# Fitting a nanobody to a greasy, charged face of FbpA

The target is Fur-regulated basic protein FbpA from Bacillales, and the binder is a nanobody. The site poses a mixed chemical problem. Its helices offer oily side chains such as Ile15, Val47 and Phe51, but lysines, Arg19 and Glu40 sit among them, and the aromatic pair Trp63 and Tyr64 lies in a loop at the edge. A binder has to cover the grease while matching the charges. Structures and binding effects alike are computed here, not measured in a laboratory.

Target sequence: MGILYESVIQQKRNILIKRLAELKISKAQSGKSIHECDYEELKYELVLASFREIDSEAAENIWY

Starting nanobody, the first parent sequence: QVQLVETGGGLVQAGGSLRLSCAASGNVFSIDIAGWYRQAPGKQRELVAAIMDSGRTFYADSVQGRFTISRDNAKNAVYLQMNSLTPEDTAVYFCNALIFNVSYDADLYNYWGQGTQVTVSS

Computed backbone of the complex, before any changes:
């Protein structure tokens, strides 16, 4: 794993954190801050937010 | 640019099964999160099932145990096996793909198919 790979993963984490913050989600289901979650945990939280039918700008904007 | 095309919808009797397919084409290396949504007339669209690039799956409570989402990464395809169907499953089903772009203007991009009608008669 090189520096470029780690930079890509961190970039993906930052994007996911931004998306979750837009949905007003600051903590994972475990109570852990989203800033402390790894890439897989953040993807999991985004899926859960979609199941909770949280009206979000991201989901609504893409559809409409 | 990515296009999603759903197939496999149709009319089926209650208790029956259908398999939906979603093929992604265009400039796509891999799908990071895929899902199936559905929308019945007069209702909001709802997430039915999702699958992550790791293979982990998620299901709405209403379909748990009856529906199975799967994916074929080599074909960039996503499937929904729907068993024990009831009239309440009647809806337009949409394939959804979330794909990272990590180059210029990096973001998580969301793509939708046109939808395929599933009608379950009693």
């Amino acid at each position: 794993m090189g520096i470029l790979y780690e930079s890509v993963i961190q970039q993906k984490r930052n994007i996911l954190i931004k998306r979750l913050a837009e949905l007003k989600i600051s903590k994972a289901q475990s109570g852990k801050s989203i800033h402390e979650c790894d890439y897989e945990e953040l993807k999991y939280e985004l899926v859960l937010a979609s199941f909770r039918e949280i009206d979000s700008e991201a989901a609504e904007n893409i559809w409409y | 640019q990515v296009q999603l095309v759903e197939t496999g919808g149709g009319l089926v009797q209650a208790g029956g099964s259908l398999r939906l397919s979603c093929a992604a084409s265009g400039n796509v290396f891999s799908i990071d999160i895929a899902g199936w949504y559905r929308q019945a007339p007069g209702k909001q669209r709802e997430l039915v099932a999702a699958i992550m690039d790791s293979g982990r799956t998620f299901y709405a409570d209403s379909v748990q145990g009856r529906f199975t989402i799967s994916r074929d990464n080599a074909k960039n395809a996503v499937y929904l096996q729907m068993n024990s169907l009831t009239p309440e499953d009647t809806a337009v089903y949409f394939c959804n793909a979330l794909i990272f772009n990590v180059s210029y203007d990096a973001d998580l991009y969301n793509y939708w198919g046109q939808g395929t009608q599933v009608t379950v008669s009693s």

Residues are numbered straight along each chain, not by an antibody scheme. Each variant is compared with the parent sequence of the moment, which changes only when a variant replaces it.

## The end of CDR3, near Arg19

Q: Asn110 sits late in CDR3. What does N110T do?

A: The variant comes out level with the parent sequence in the prediction, so the parent stays. Asn110 only grazes the target's Ile62, while Thr110 hydrogen-bonds to the target's Arg19. In exchange, the binder's Leu108 loses its own backbone hydrogen bond to Arg19. One polar contact for another may explain the tie.

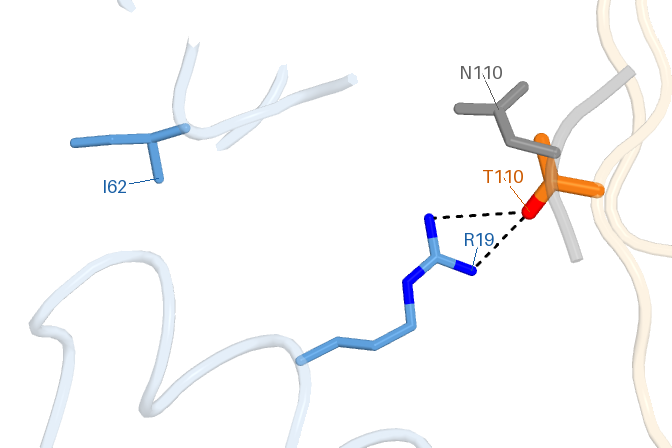
N110T in close-up, with the old side chain gray, the new one orange, and the target's Arg19 and Ile62 blue. In every panel, a dashed line is a polar contact in that particular model; only those that persist from model to model count as bonds in the text.

## CDR2 over Tyr44, Val47 and Phe51

Q: Ala50 opens CDR2 and rests against the target's Val47. What follows from A50Y?

A: This variant comes out behind in the prediction and is dropped. Tyr50 still touches Val47, but contacts elsewhere disappear: Met52 with Glu40, Ala60 with Phe51, and Trp112 with Trp63. A likely reason is size, with the larger ring disturbing its neighbors.

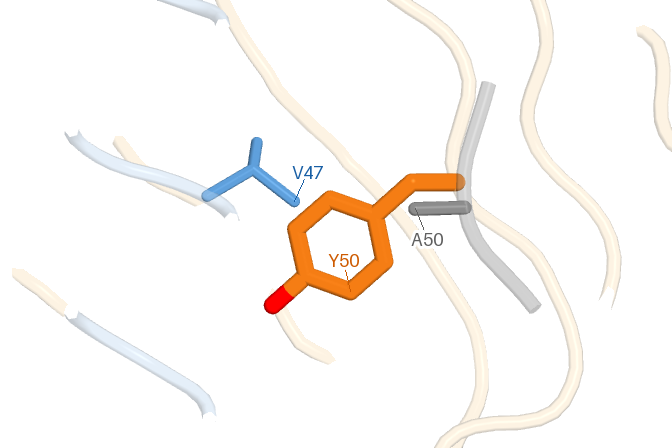
A50Y beside the target's Val47.

Q: Met52 and Phe58 are both in CDR2. How does M52I + F58L fare?

A: The pair comes out ahead in the prediction and becomes the new parent sequence. Met52 lies on the target's Glu40 and Lys43; Ile52 keeps Lys43 and adds Tyr44 and Val47. Leu58 holds the contacts Phe58 has with Tyr44, Val47 and Phe51, and adds Leu48. The binder's Asp32 loses its salt bridge to Lys12 and hydrogen bond to Tyr39. The broader oily contact may outweigh that loss, though the two replacements are not separated.

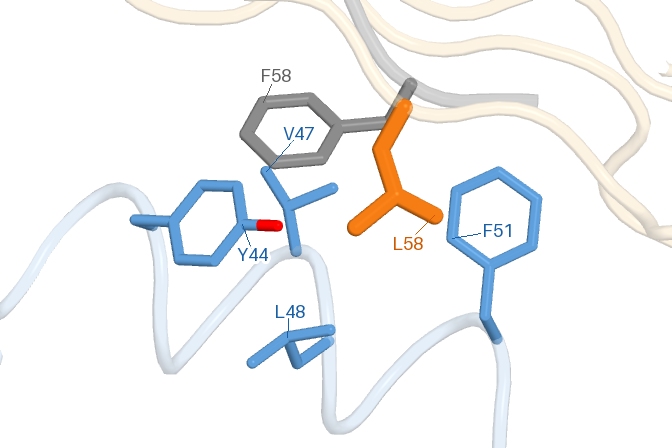
F58L with the target's Tyr44, Val47, Leu48 and Phe51.

## Acidic residues and the Lys12 patch

Q: Asp32 is in CDR1 and Asp53 in CDR2. What if both lose their charge, in D32N + D53I?

A: The variant comes out far behind in the prediction, and the parent sequence stays. In the parent, Asp53 forms a salt bridge with the target's Lys43, despite having Glu40 close by, and Asp32 lightly touches Lys12 and Tyr39. The model finds no reliable placement for the variant, so its new contacts can't be read. Removing two negative charges near lysines is a plausible cause, but the share of each is unknown.

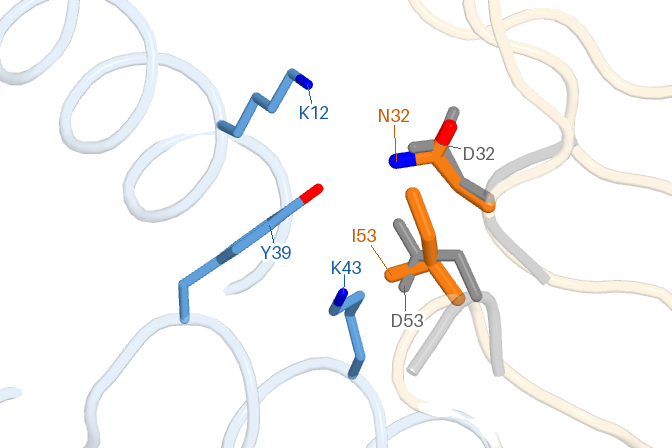
D32N + D53I laid onto the earlier design's pose, with the target's Lys12, Tyr39 and Lys43.

Q: Phe100, in CDR3, covers the target's Lys12, Ile15, Leu16 and Tyr39. What does F100L change?

A: In the prediction it comes out neither ahead nor behind, and the parent sequence is kept. Leu100 touches the same four residues, which fits a swap of one oily side chain for another. Around it, Asp32 regains a hydrogen bond to Tyr39, while Val102 leaves Val8 and both Asp107 and the backbone of Leu108 let go of Arg19.

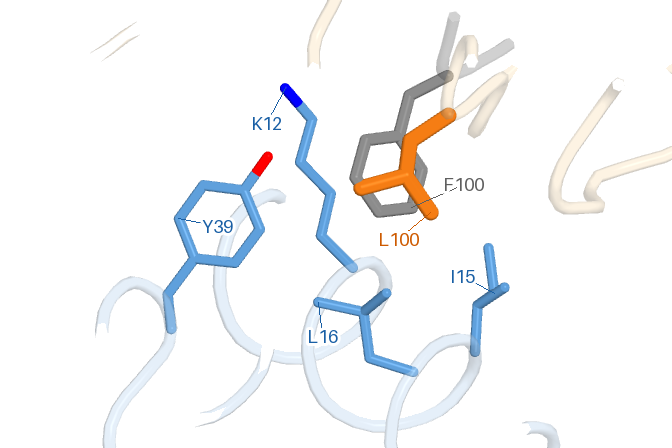
F100L with the target's Lys12, Ile15, Leu16 and Tyr39.

## CDR2 around Glu40 and Val47

Q: Ser54, in CDR2, hydrogen-bonds to the target's Glu40. What does S54E do there?

A: The variant comes out far behind in the prediction and is not carried forward. Glu54 has no lasting contact with the target. Asp32 regains Lys12 and Tyr39, and Trp112 meets Tyr64, yet these gains don't rescue it. Repulsion between two negative side chains, Glu54 and Glu40, is the likely problem.

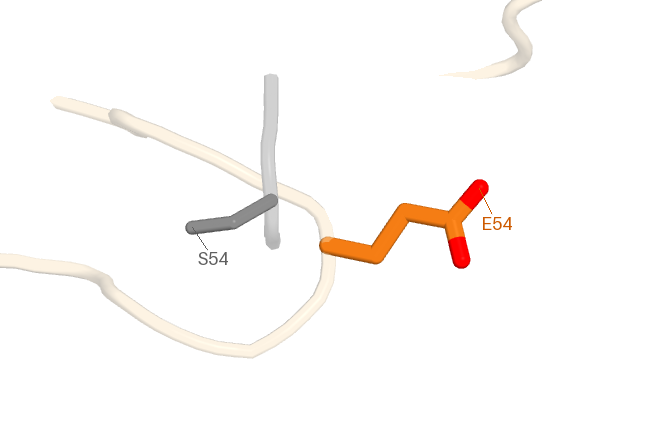
S54E, with the old binder laid onto the new pose and no target residue close enough to be drawn.

Q: What about S54T + N96H, which pairs the same CDR2 position with Asn96 of CDR3?

A: It comes out behind in the prediction, leaving the parent sequence in place. Thr54 keeps the hydrogen bond to Glu40 and also rests against it. His96, however, has no stable target contact, whereas Asn96 lies against Trp63, and Ile52 loses Val47. The lost contacts point away from Thr54 as the culprit, but the pair can't settle it.

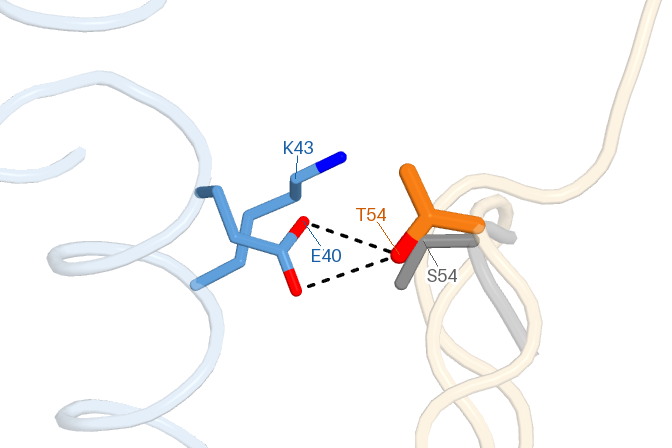
S54T with the target's Glu40 and Lys43.

Q: Ile52 is in CDR2 and Leu108 in CDR3. How does I52V + L108T compare?

A: Far behind, in the prediction, so the parent sequence stays. Val52 keeps Lys43 but gives up Tyr44 and Val47, as might be expected of a shorter side chain. Thr108 only brushes Ile15 and Arg19, without the backbone hydrogen bond Leu108 makes to Arg19, and Asp107 loses its salt bridge there. Asp32 does recover Lys12 and Tyr39. Blame can't be divided between the two replacements.

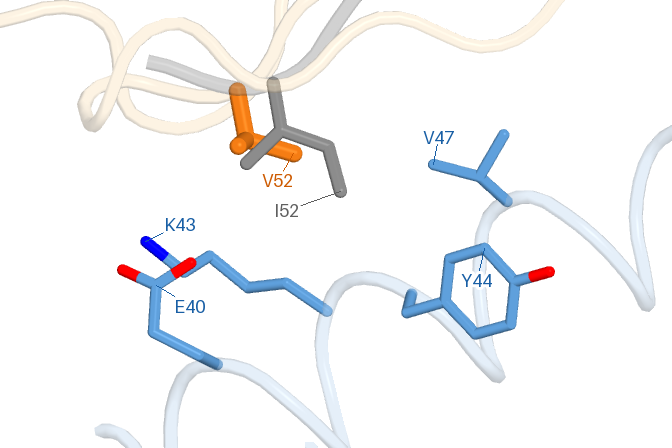
I52V with the target's Glu40, Lys43, Tyr44 and Val47.

Q: Tyr59, near the end of CDR2, skims the target's Phe51. Does Y59E matter?

A: It comes out about even with the parent sequence in the prediction, and the parent stays. Glu59 skims Phe51 just as Tyr59 does. With so little contact at stake, a small effect is unsurprising.

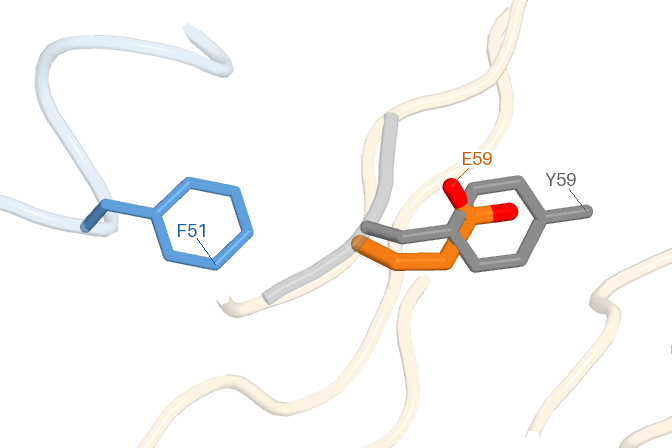
Y59E beside the target's Phe51.

## CDR3 between Trp63 and Lys12

Q: Leu98 and Asn110 both approach the target's Trp63 from CDR3. What happens with L98F + N110H?

A: The variant comes out far behind in the prediction and is set aside. Phe98 moves from Trp63 to Leu46. His110 has no stable contact, whereas the Asn110 side chain hydrogen-bonds to the backbone of Trp63 and rests on its ring. Ile33 and Ile52 also lose Val47, and Ile52 loses Tyr44, although Asp32 regains Lys12 and Tyr39. The wide loss of contact fits the result, but not which replacement causes it.

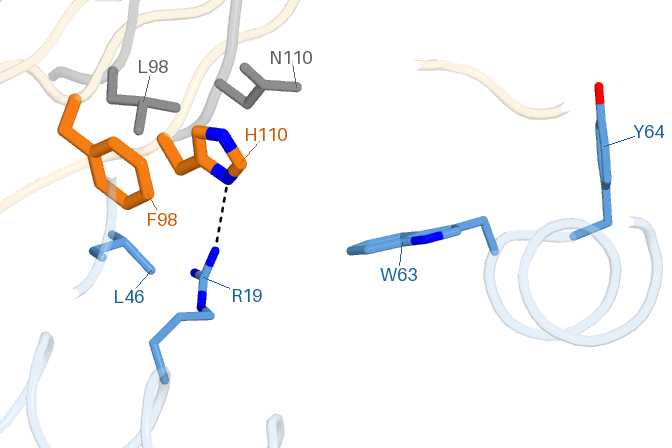
L98F + N110H with the target's Arg19, Leu46, Trp63 and Tyr64.

Q: At Phe100, over Lys12, what does the small polar side chain of F100S do?

A: It comes out ahead in the prediction and becomes the parent sequence. Ser100 gives up the oily contacts with Ile15, Leu16 and Tyr39 but hydrogen-bonds to Lys12. Asp32 regains its salt bridge to Lys12 and hydrogen bond to Tyr39, and Ala106 reaches Gln11. Against that, Val102 leaves Val8 and Lys12, and Asp107 leaves Arg19. Polar partners for Lys12 may suit this spot better than a large ring.

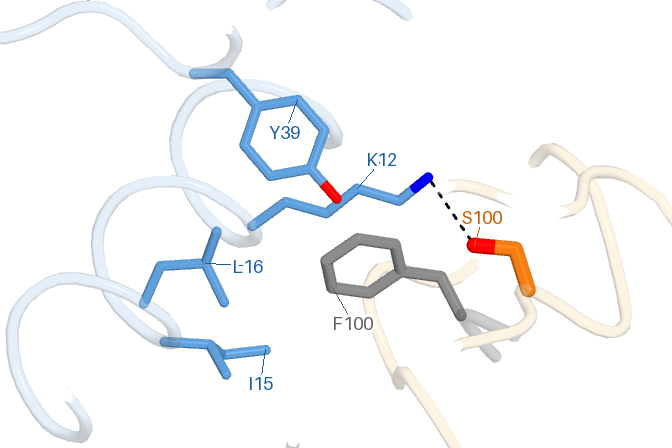
F100S with the target's Lys12, Ile15, Leu16 and Tyr39.

## Arg56 and Ile33, over Tyr44 and Val47

Q: Arg56, in CDR2, lies on the target's Tyr44. Is R56K any different?

A: Hardly: the variant comes out level in the prediction, and the parent sequence remains. Lys56 also lies on Tyr44 and keeps the positive charge, which probably explains the similarity.

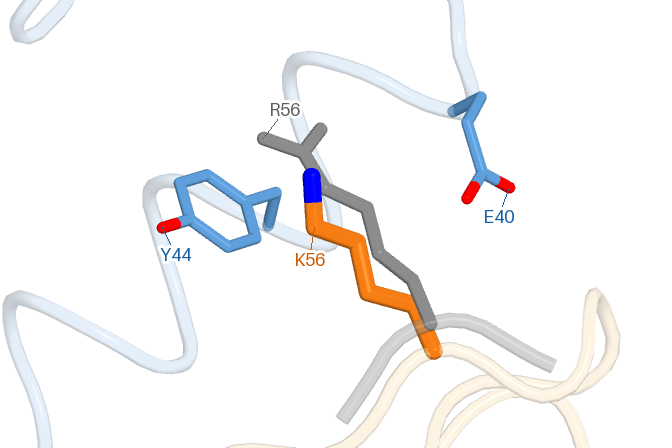
R56K with the target's Glu40 and Tyr44.

Q: Ile33, in CDR1, touches the target's Lys43, Val47 and Trp63. What does I33F + Y59L do?

A: The pair comes out far behind in the prediction and is rejected. Phe33 keeps Val47 and Trp63 but loses Lys43, and the framework residue Leu47 loses Ser50. Leu59 grazes Phe51 just as Tyr59 does. The larger ring at 33 may fit poorly, though the pair doesn't prove it.

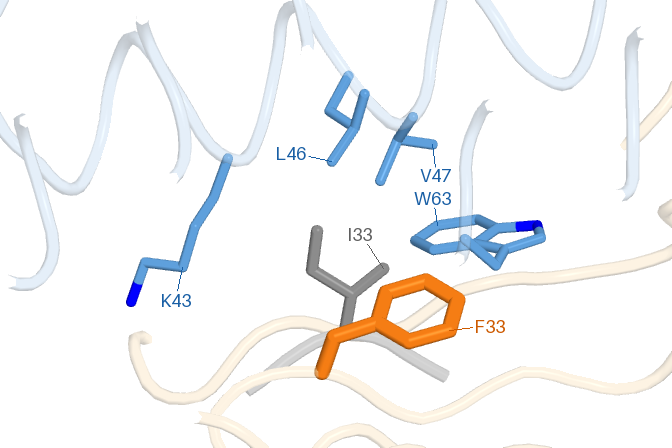
I33F with the target's Lys43, Leu46, Val47 and Trp63.

## CDR3 and CDR1 near Trp63

Q: Ala106 and Asn110 are both in CDR3. How does A106G + N110T score against the parent?

A: It comes out ahead in the prediction and takes over as the parent sequence. Gly106 makes only light contacts, where Ala106 rests on Gln11. Thr110 lies against Trp63, in place of a hydrogen bond from the Asn110 side chain to the backbone of Glu60. Arg56 gains a hydrogen bond to Tyr44 and Leu108 reaches Tyr39, while Ser100 loses its bond to Lys12. The contacts don't show which replacement helps.

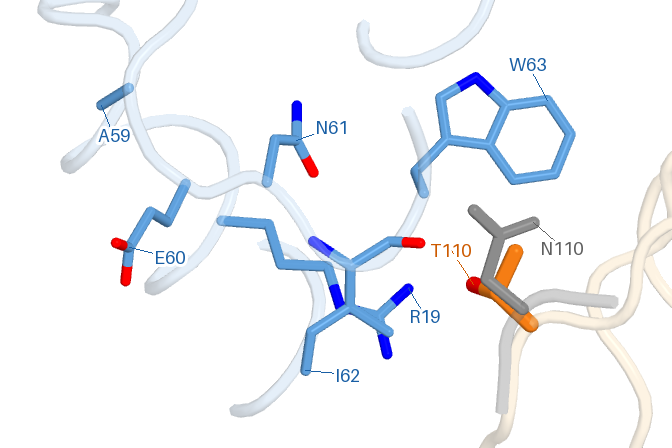
N110T with the target's Arg19, Ala59, Glu60, Asn61, Ile62 and Trp63.

Q: What if Ile33 becomes positively charged, as in I33K?

A: The variant comes out far behind in the prediction, so the parent sequence stays. The model gives no dependable pose, leaving its contacts unknown. Trading an oily side chain for a positive one near the target's Lys43 and Val47 is a likely reason.

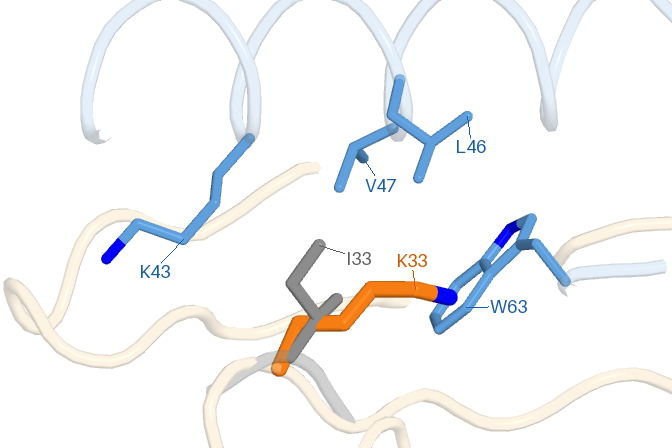
I33K laid onto the earlier design's pose, with the target's Lys43, Leu46, Val47 and Trp63.

Q: Leu98 now only skims Leu16, Arg19 and Trp63. What does L98F do by itself?

A: It comes out on a par with the parent sequence in the prediction, and the parent is kept. Phe98 settles on Leu46, and Ser100 regains its hydrogen bond to Lys12. Meanwhile Ile33 loses Val47, and Arg56 loses its hydrogen bond to Tyr44. These gains and losses may roughly cancel.

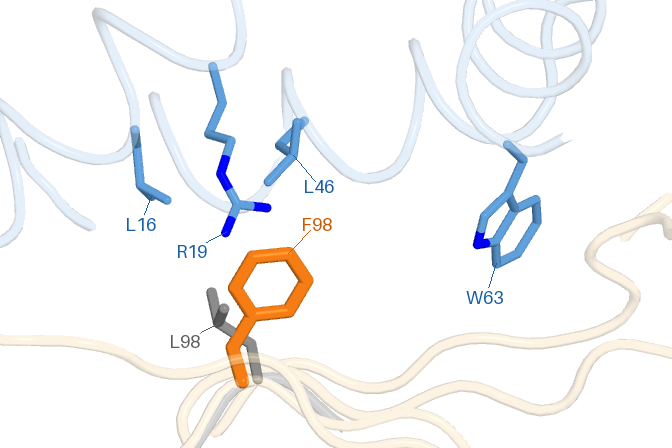
L98F with the target's Leu16, Arg19, Leu46 and Trp63.

Q: Two CDR2 positions change in R56S + L58Y. Where does that lead?

A: To another position level with the parent sequence in the prediction, which therefore stays. Ser56 has no lasting contact, so both of Arg56's interactions with Tyr44 are gone. Tyr58 keeps Tyr44, Val47 and Phe51 but not Leu48. The aromatic ring may still cover enough of the oily surface.

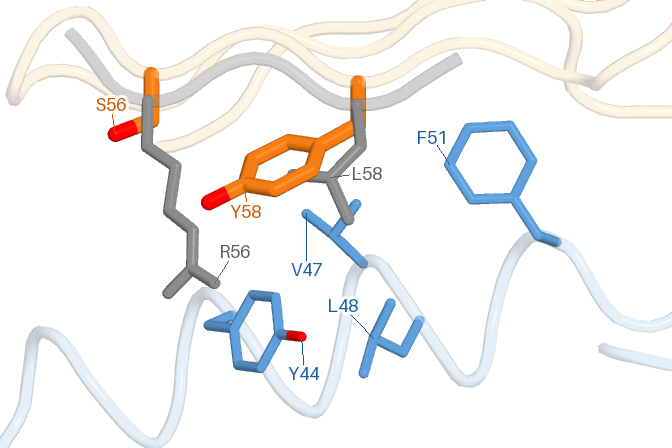
R56S + L58Y with the target's Tyr44, Val47, Leu48 and Phe51.

## The best design and what this target wants

The best design is the parent sequence that carries M52I, F58L, F100S, A106G and N110T. It comes out far ahead of the starting nanobody in the prediction.

Final sequence: QVQLVETGGGLVQAGGSLRLSCAASGNVFSIDIAGWYRQAPGKQRELVAAIIDSGRTLYADSVQGRFTISRDNAKNAVYLQMNSLTPEDTAVYFCNALISNVSYDGDLYTYWGQGTQVTVSS

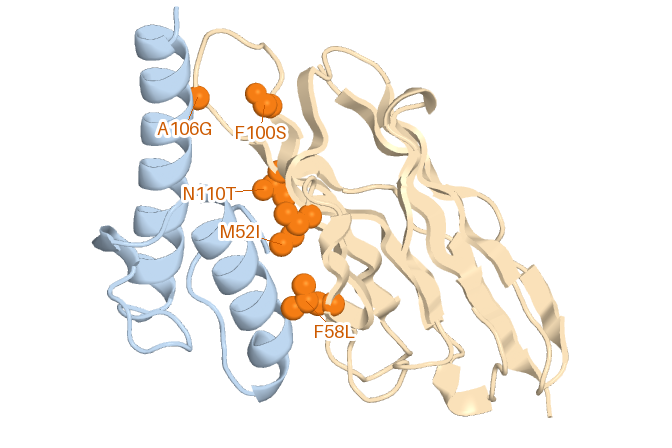
The whole final complex, with the target pale blue, the binder pale orange, and the side chains that differ from the start shown as orange spheres.

The predictions favor an oily center with well-placed charges around it. Position 33 calls for isoleucine over Val47: lysine fares badly alone, and phenylalanine does so alongside Y59L. Position 50 should stay small. Position 52 does well with isoleucine, though that gain arrives with F58L, and the setback with valine comes alongside L108T. Position 58 seems to accept leucine or tyrosine over Tyr44, Val47 and Phe51.

Near the target's lysines, keeping Asp32 and Asp53 is the cautious choice, since they are only tested together. Facing Glu40, position 54 wants a small side chain that can hydrogen-bond, and not another acid. At position 100, serine is favored over phenylalanine, but its hydrogen bond to Lys12 comes and goes, so that bond may not be the whole story.

Around Trp63, threonine at 110 is acceptable, while histidine there and at 96 is doubtful, each having been tried only in a pair. Positions 56 and 59 look forgiving, which makes them weaker places to seek improvement.